# Fitting a helical minibinder to ArsR

How can one small protein satisfy a surface where greasy side chains, polar groups and charges sit side by side? That is the problem posed by this site on the bacterial regulatory protein ArsR. Covering its valine, leucine and proline side chains releases water, but any polar group buried along with them needs a new partner.

Target sequence: MQMEERLAKIFKALAHPIRVKIVEKLSEGEKCVCELLEFVEYSQPNLSQHLKILKEAGIIEHRKIGQNIHYRIKNDIIKNILFGAKDLILQIHEFERM

Starting binder, 93 residues: GPEEVDEIIEKALEELEELIQKFIEENAGLSEEEIQKKGEKVLDKFIKNNIEAFKAYFSDDDDDDDLDEMIFVLREWVKFRIRKFKKKKRKKQ

Folding the sequences together gives this model.
Amino acid sequence: MQMEERLAKIFKALAHPIRVKIVEKLSEGEKCVCELLEFVEYSQPNLSQHLKILKEAGIIEHRKIGQNIHYRIKNDIIKNILFGAKDLILQIHEFERM
Amino acid sequence: GPEEVDEIIEKALEELEELIQKFIEENAGLSEEEIQKKGEKVLDKFIKNNIEAFKAYFSDDDDDDDLDEMIFVLREWVKFRIRKFKKKKRKKQ
């Protein structure tokens, strides 16, 4: 797989507000499914599809702890990507106010 | 193809959301414990009716847990929806 295709897979996985929220919360530490549901306050039943997309992109991983499933960031470098995107958004907003 | 399977799953999950919302509204007068017990049965029937689509959504790959993971997440989601409904009802009293 070419580097550009690998990069596109990462950005496609982040191209949804719910998946951004999931990654931001998992950046605080490992979470179980119930914690993700409470925190995201998500009314739709497609959390598993969002988690699958993030897992296939290599952004998160899961593990079983007893009868529960927990999720975590696979590599903390993803935090830098989100921070850079937020910083860019803030700079765009400041130019619009000028 | 894979895009057709994704569309089938998306439609099935939209149906589940509508089914659970209607179920909660129809049973709003019951205790949380009763709604949770009935909700498990509603989800079990939904899973049974859609099991072949869910199996097709997960390829036969190295991760045999994907279907079990999806089912676990759906159970937690149903529990969460019922819990949120009952919390809203208590706050309005």
């Amino acid at each position: 797989m070419q580097m550009e295709e690998r990069l596109a897979k990462i950005f496609k996985a982040l191209a949804h507000p719910i998946r951004v929220k999931i990654v931001e919360k998992l950046s605080e530490g490992e979470k179980c499914v119930c914690e993700l549901l409470e925190f995201v306050e998500y009314s739709q039943p497609n959390l598993s599809q969002h988690l699958k997309i993030l897992k296939e992109a290599g952004i998160i991983e899961h593990r079983k702890i007893g009868q529960n499933i927990h999720y975590r960031i696979k590599n903390d470098i993803i935090k830098n990507i989100l921070f850079g995107a937020k910083d860019l958004i803030l700079q765009i907003h400041e130019f619009e106010r000028m | 193809g894979p895009e057709e399977v994704d569309e089938i799953i998306e439609k099935a999950l939209e149906e589940l959301e509508e089914l659970i919302q209607k179920f909660i509204e129809e049973n709003a007068g019951l205790s949380e414990e009763e709604i949770q017990k009935k909700g498990e049965k509603v989800l079990d029937k939904f899973i049974k009716n859609n099991i072949e689509a869910f199996k097709a959504y997960f390829s036969d790959d190295d991760d045999d847990d994907d279907l079990d993971e999806m089912i676990f997440v759906l159970r937690e989601w149903v529990k969460f929806r019922i819990r949120k409904f009952k919390k809203k009802k208590r706050k309005k009293q």

The structures and effects on binding described here are computational judgments, drawn from a model's assessment of the interface rather than from measurement. Each candidate is made from, and compared with, the current lead, meaning the best design so far.

## 1. Y57V and R83K

What happens with Y57V in the binder's helix 2 and R83K in its helix 3?

Prediction: Affinity is expected to stay about the same, and the starting design remains the current lead. Binder Tyr57 rests against target Lys52, which the smaller valine only grazes. Binder Arg83 forms a salt bridge with target Glu38 that lysine does not keep. Neither original contact appears essential.

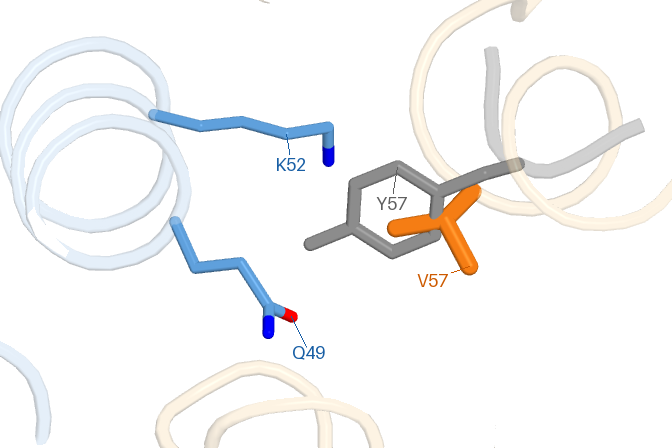
Y57V beside target Gln49 and Lys52, with the old side chain in gray, the new one in orange and target residues in blue. Here and below, any dashes link polar atoms that lie close in one sampled model; the text follows the consensus of the predictions, so the two can differ.

## 2. L16H and L74F

How does the binder respond to replacing two leucines, with L16H in helix 1 and L74F in helix 3?

Prediction: The pair is predicted to destabilize the complex severely and is dropped. Binder Leu74 lies against target Pro45, and binder Leu16 brushes it. A polar histidine or a bulky phenylalanine may fit poorly there, but the candidate cannot be placed reliably on the target, so its contacts are unknown.

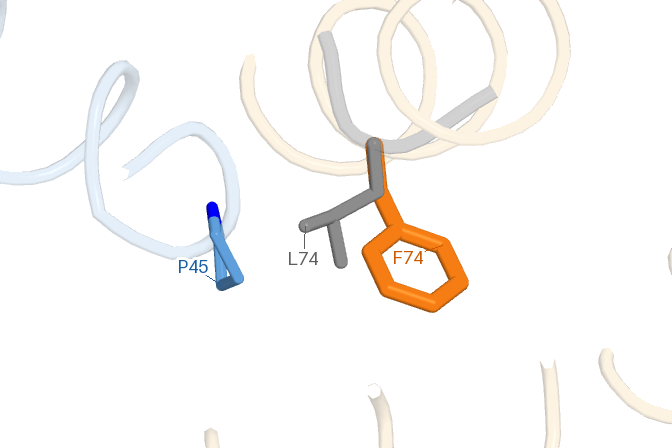
L74F beside target Pro45.

## 3. E17K

Does reversing a charge in helix 1, with E17K, matter?

Prediction: Expected affinity hardly moves, so the current lead stands. Binder Glu17 touches target Pro45, and lysine touches both it and target Gln44. The contact probably relies on the hydrocarbon stem that both side chains offer, whatever the charge at the tip.

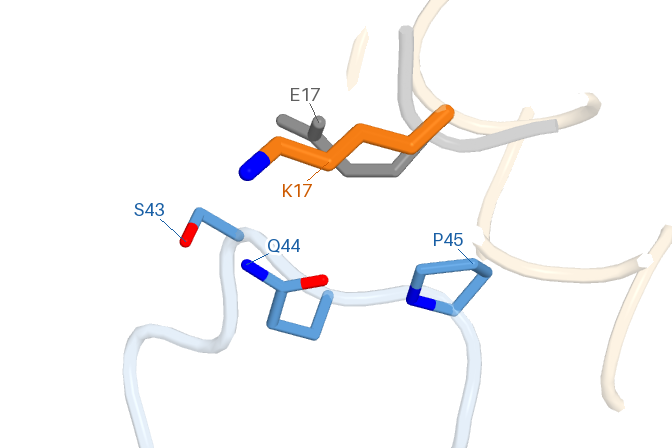
E17K with target Ser43, Gln44 and Pro45.

## 4. W77K

What follows when W77K trades a ring system in helix 3 for a flexible, charged chain?

Prediction: The substitution is expected to hurt and is not kept. Binder Trp77 covers target Ser43, Gln44 and Pro45, hydrogen bonding to the backbone of the first two. Lysine keeps the Gln44 bond and reaches target Leu37, but gives up that broad coverage. A slender, charged side chain seems ill suited to this partly nonpolar patch.

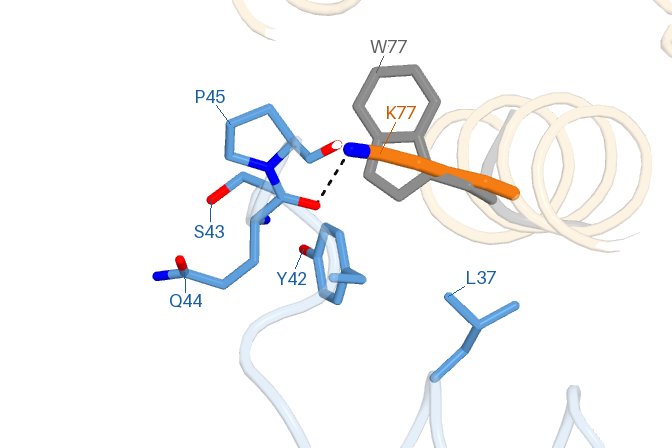
W77K among target Leu37, Tyr42, Ser43, Gln44 and Pro45.

## 5. F58Y and L74I

What comes of adding a hydroxyl in helix 2, with F58Y, while L74I moves a branch point in helix 3?

Prediction: Predicted affinity is higher, and this candidate becomes the current lead. Binder Tyr58 keeps phenylalanine's contact with target Lys52 and adds packing and a hydrogen bond to target Ser48. Binder position 74 shifts its contact from target Pro45 to that same serine. A closer fit around Ser48 may explain the gain, though neither substitution can be credited alone.

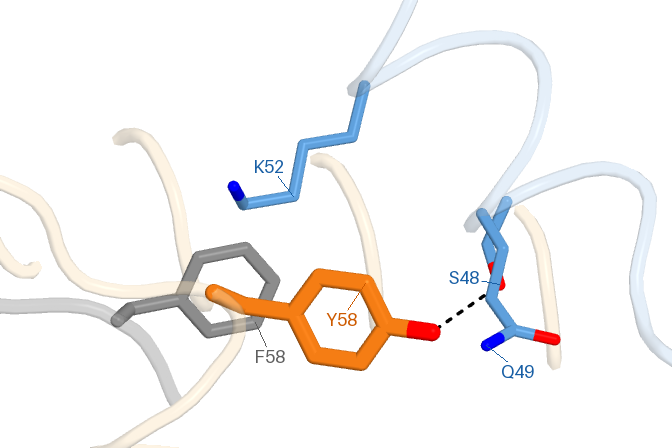
F58Y near target Ser48, Gln49 and Lys52.

## 6. D66W

How does D66W, a large aromatic in place of a small acid in helix 3, fare?

Prediction: It is predicted to destabilize the complex, so aspartate stays. Binder Asp66 forms a salt bridge with target Lys55. Tryptophan spreads across target Lys52, Lys55 and Glu56 but offers them no countercharge. On this charged surface, an ion pair appears to be worth more than wider contact.

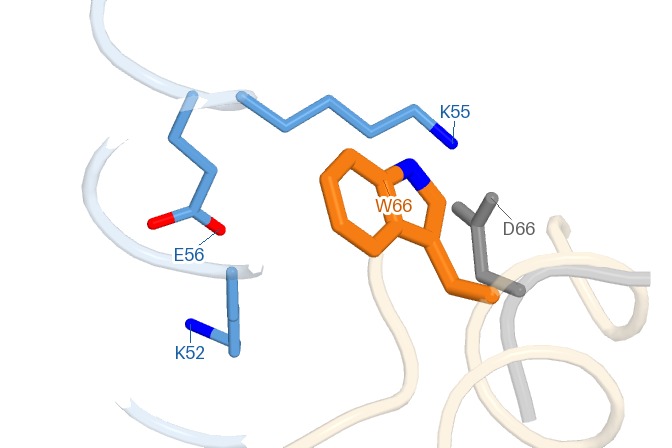
D66W with target Lys52, Lys55 and Glu56.

## 7. E10N and E76M

What if two acids become neutral, through E10N in helix 1 and E76M in helix 3?

Prediction: Predicted affinity is far lower, and the pair is discarded. Binder Asn10 hydrogen bonds to target Gln49, which glutamate only skimmed, while binder Met76 meets target Val33 as Glu76 did. Elsewhere, helix 3 loses contacts with target Leu51, Lys52 and Asn68. It may sit less snugly, but the contacts do not clearly explain so large a drop.

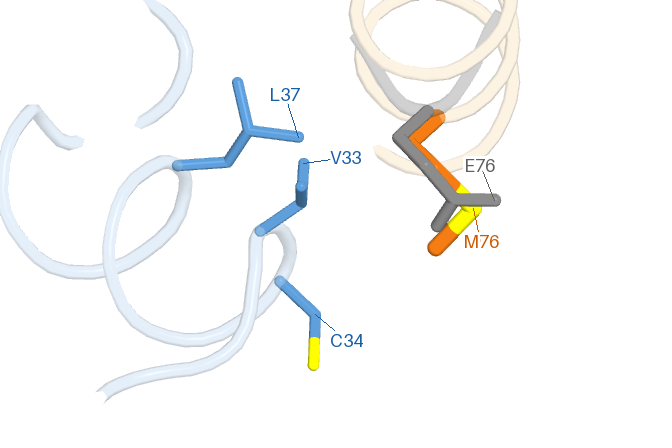
E76M beside target Val33, Cys34 and Leu37.

## 8. E69D and K84A

What is the effect of shortening two side chains in helix 3, with E69D and K84A?

Prediction: Together they are expected to hurt, leaving the current lead in place. Binder Glu69 pairs with target Lys55 and hydrogen bonds to target Tyr71. Aspartate, one carbon shorter, turns instead to target His62 and Lys64. Alanine removes the salt bridge from binder Lys84 to target Glu38. Either the shorter reach or that missing charge could be responsible.

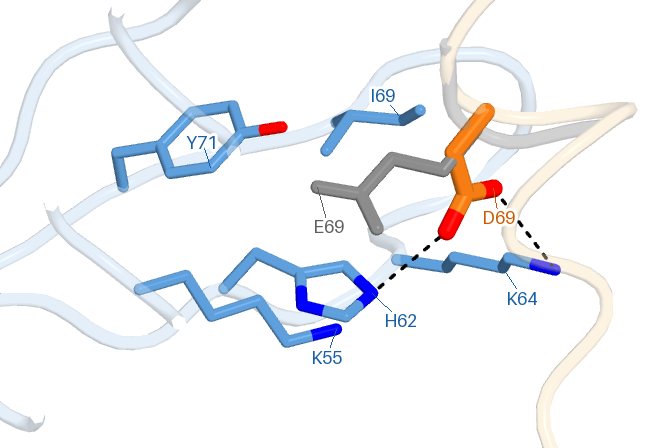
E69D among target Lys55, His62, Lys64, Ile69 and Tyr71.

## 9. P2E

Does P2E, at the start of helix 1, make a difference?

Prediction: Modelled affinity is essentially unchanged, and the substitution is not adopted. Neither proline nor glutamate holds a lasting contact with the target. The bridge from binder Lys84 to target Glu38 disappears here too, which suggests that it is dispensable.

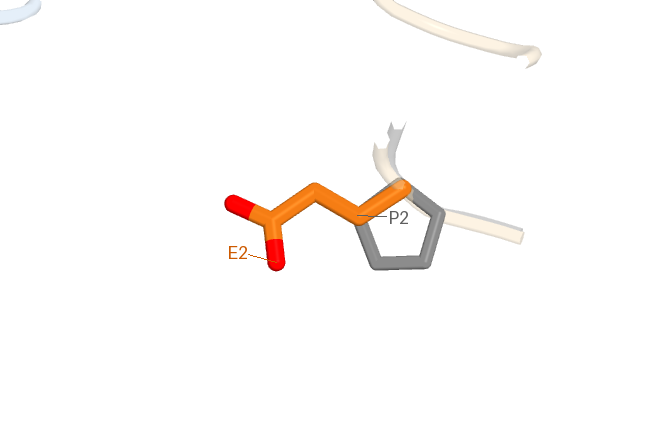
P2E, with no target residue close enough to be drawn.

## 10. R81F

What does R81F do by swapping a charge for a ring in helix 3?

Prediction: It is expected neither to help nor to hurt, so arginine remains. Binder Arg81 hydrogen bonds to the backbone of target Ser43, whereas phenylalanine finds no consistent partner. That bond may be worth little because water can replace it.

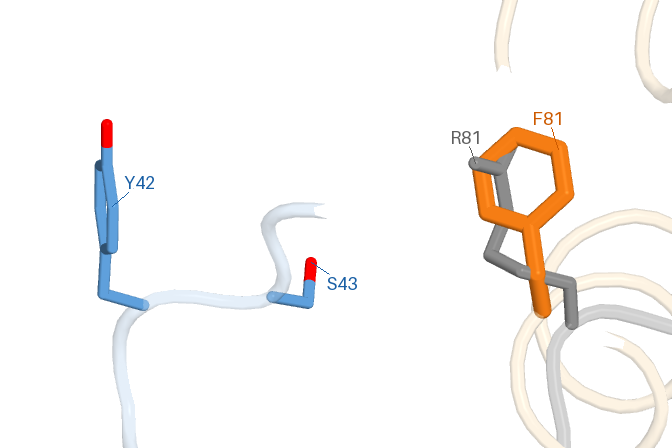
R81F near target Tyr42 and Ser43.

## 11. W77L

How does an aliphatic side chain compare with tryptophan in helix 3, as in W77L?

Prediction: Leucine is predicted to stabilize the complex and joins the current lead. Binder Trp77 by now touches target Leu37, Ser43, Gln44 and Pro45 and bonds to the backbone of target Tyr42 and Gln44. Leucine forfeits those bonds, keeps the packing and adds target Leu47. Binder Ile20 also reaches target Pro45. A compact nonpolar group seems to nestle better here than either a large ring or a lysine.

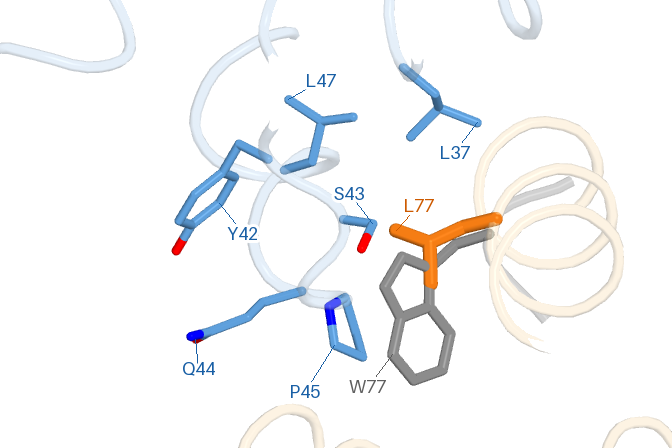
W77L among target Leu37, Tyr42, Ser43, Gln44, Pro45 and Leu47.

## 12. K11V and L77Y

What happens when K11V in helix 1 accompanies L77Y in helix 3?

Prediction: Predicted affinity is lower, and neither is kept. Binder position 11 has no regular target partner before or after. Binder Tyr77 loses leucine's contacts with target Ser43 and Leu47, while binder Leu16 and Ile20 part from target Pro45. The ring may prop the surfaces apart, although valine could also affect helix 1.

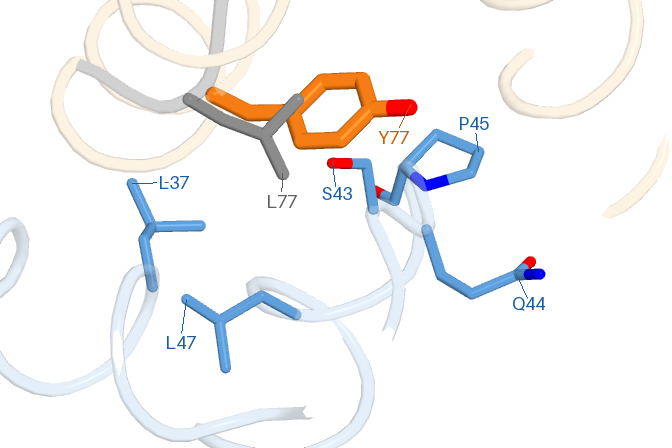
L77Y with target Leu37, Ser43, Gln44, Pro45 and Leu47.

## 13. V5D and F72Y

Where does added polarity lead, with V5D in helix 1 and F72Y in helix 3?

Prediction: The pair is expected to hurt greatly and is set aside. Binder Tyr72 retains phenylalanine's contacts with target Val33, Asn68 and Ile69, and even hydrogen bonds to that asparagine. Binder position 5 stays off the target. These contacts do not explain the loss, though aspartate might unsettle the binder's fold, or the hydroxyl might be costly to bury.

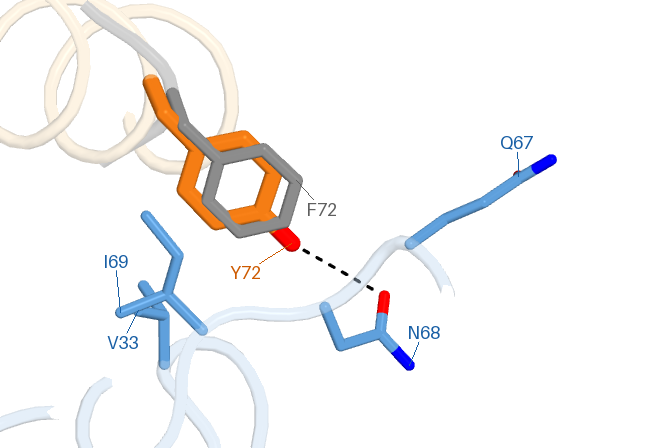
F72Y beside target Val33, Gln67, Asn68 and Ile69.

## 14. M70A and I71L

What about two neighboring substitutions in helix 3, M70A and I71L?

Prediction: They are expected to help, and both enter the current lead. Binder Met70 lies across target Ser48, Leu51 and Lys52, whereas alanine merely grazes the serine. Binder position 71 engages the target in neither form. Meanwhile, binder Tyr58 gains a hydrogen bond to the backbone of target Gln49. Less bulk may let the tyrosine settle, and both new residues favor helices, but their contributions cannot be separated.

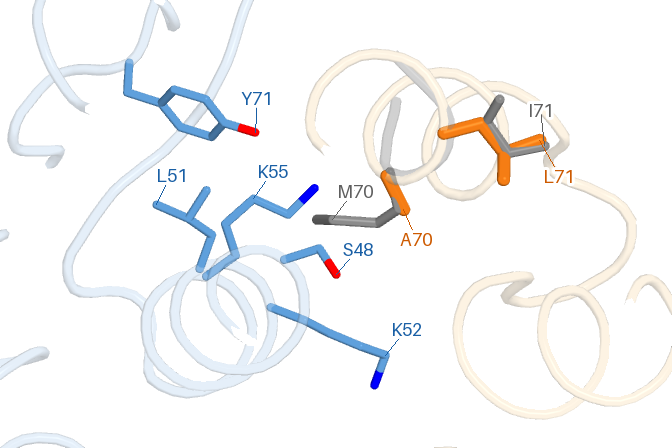
M70A and I71L with target Ser48, Leu51, Lys52, Lys55 and Tyr71.

## 15. D6Q and D68E

What results from lengthening two aspartates, with D6Q in helix 1 and D68E in helix 3?

Prediction: This candidate is predicted to destabilize the complex sharply and is rejected. Neither aspartate holds a target contact, while binder Gln6 brushes target Gln49 and binder Glu68 gains a salt bridge to target Lys64. However, binder Leu13, Leu16 and Ile20 all leave target Pro45. Losing that nonpolar cluster plausibly outweighs the new ion pair.

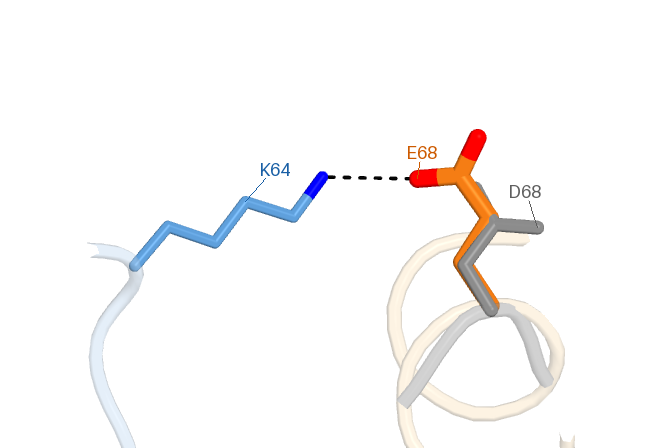
D68E near target Lys64.

## 16. E10S and D65E

How do E10S in helix 1 and D65E in helix 3 work out together?

Prediction: Predicted affinity is much lower, so the current lead holds. Binder Ser10, like glutamate, only skims target Gln49. Binder Asp65 hydrogen bonds to target His62 and pairs with target Lys64, and the longer glutamate loses both interactions. Binder Leu16 and Ile20 also lose target Pro45. Acid length may matter, but both candidates that replace binder Glu10 fare very poorly, so the cause remains open.

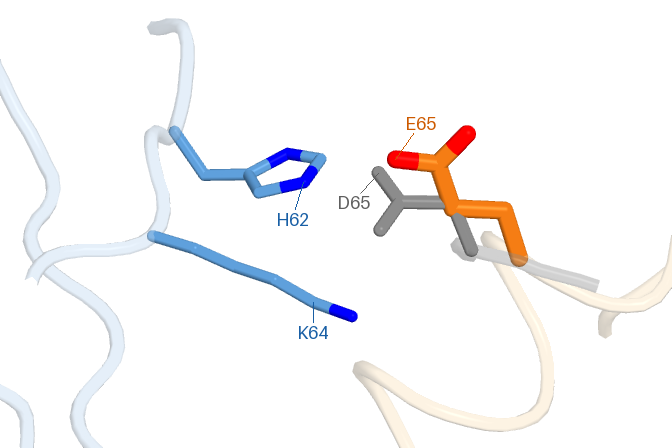
D65E beside target His62 and Lys64.

## 17. P2Q and L77Y

What does L77Y in helix 3 do when paired with P2Q in helix 1?

Prediction: The combination is expected to hurt and is not carried forward. Binder position 2 remains away from the target. Binder Tyr77 hydrogen bonds to the backbone of target Gln44, yet again lacks leucine's contacts with target Ser43 and Leu47. Two similar results point toward the tyrosine, though it is never tested alone.

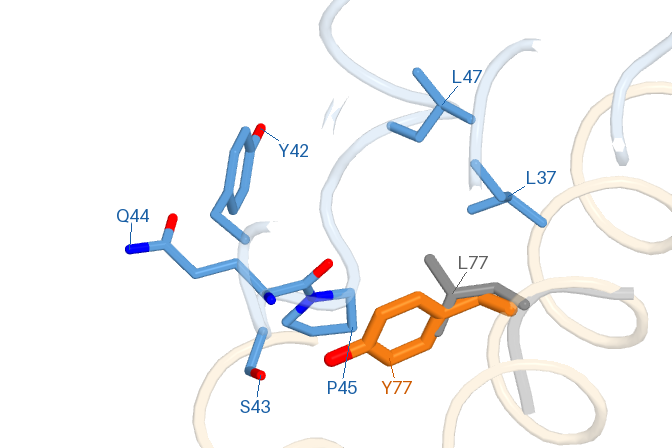
L77Y among target Leu37, Tyr42, Ser43, Gln44, Pro45 and Leu47.

## What ArsR wants from a binder

The best design overall is candidate 14, carrying F58Y, M70A, I71L, L74I and W77L. Its predicted affinity is far higher than that of the starting design, and its interface is modelled with confidence.

Final sequence: GPEEVDEIIEKALEELEELIQKFIEENAGLSEEEIQKKGEKVLDKFIKNNIEAFKAYYSDDDDDDDLDEALFVIRELVKFRIRKFKKKKRKKQ

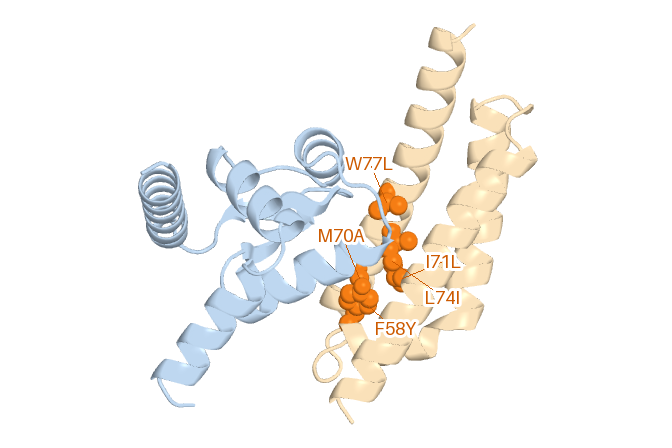
The whole final complex, with the target in pale blue, the binder in pale orange and side chains that differ from the start as orange spheres.

The predictions favor a compact nonpolar center. At binder position 77, leucine fits against target Leu37, Pro45 and Leu47 and is preferred even to residues that hydrogen bond to the backbone. Binder Leu13, Leu16 and Ile20 gather around the same proline, while binder Phe72, Val73 and Phe80 extend the packing along helix 3. Near target Ser48, the favored binder has a hydrogen-bonding tyrosine at 58, a small residue at 70 and isoleucine at 74, each introduced as half of a pair.

Facing target Lys55, His62 and Lys64, the predictions favor keeping binder Asp65, Asp66 and Glu69, in charge and probably in length. Binder Glu10 and Glu76 are also safer retained, whereas positions 2, 17, 57, 81 and 83 tolerate the changes tried. The things to avoid appear to be a charge or a ring at binder position 77, bulk in place of the acid at 66, and new polar contacts gained at the expense of packing around target Pro45.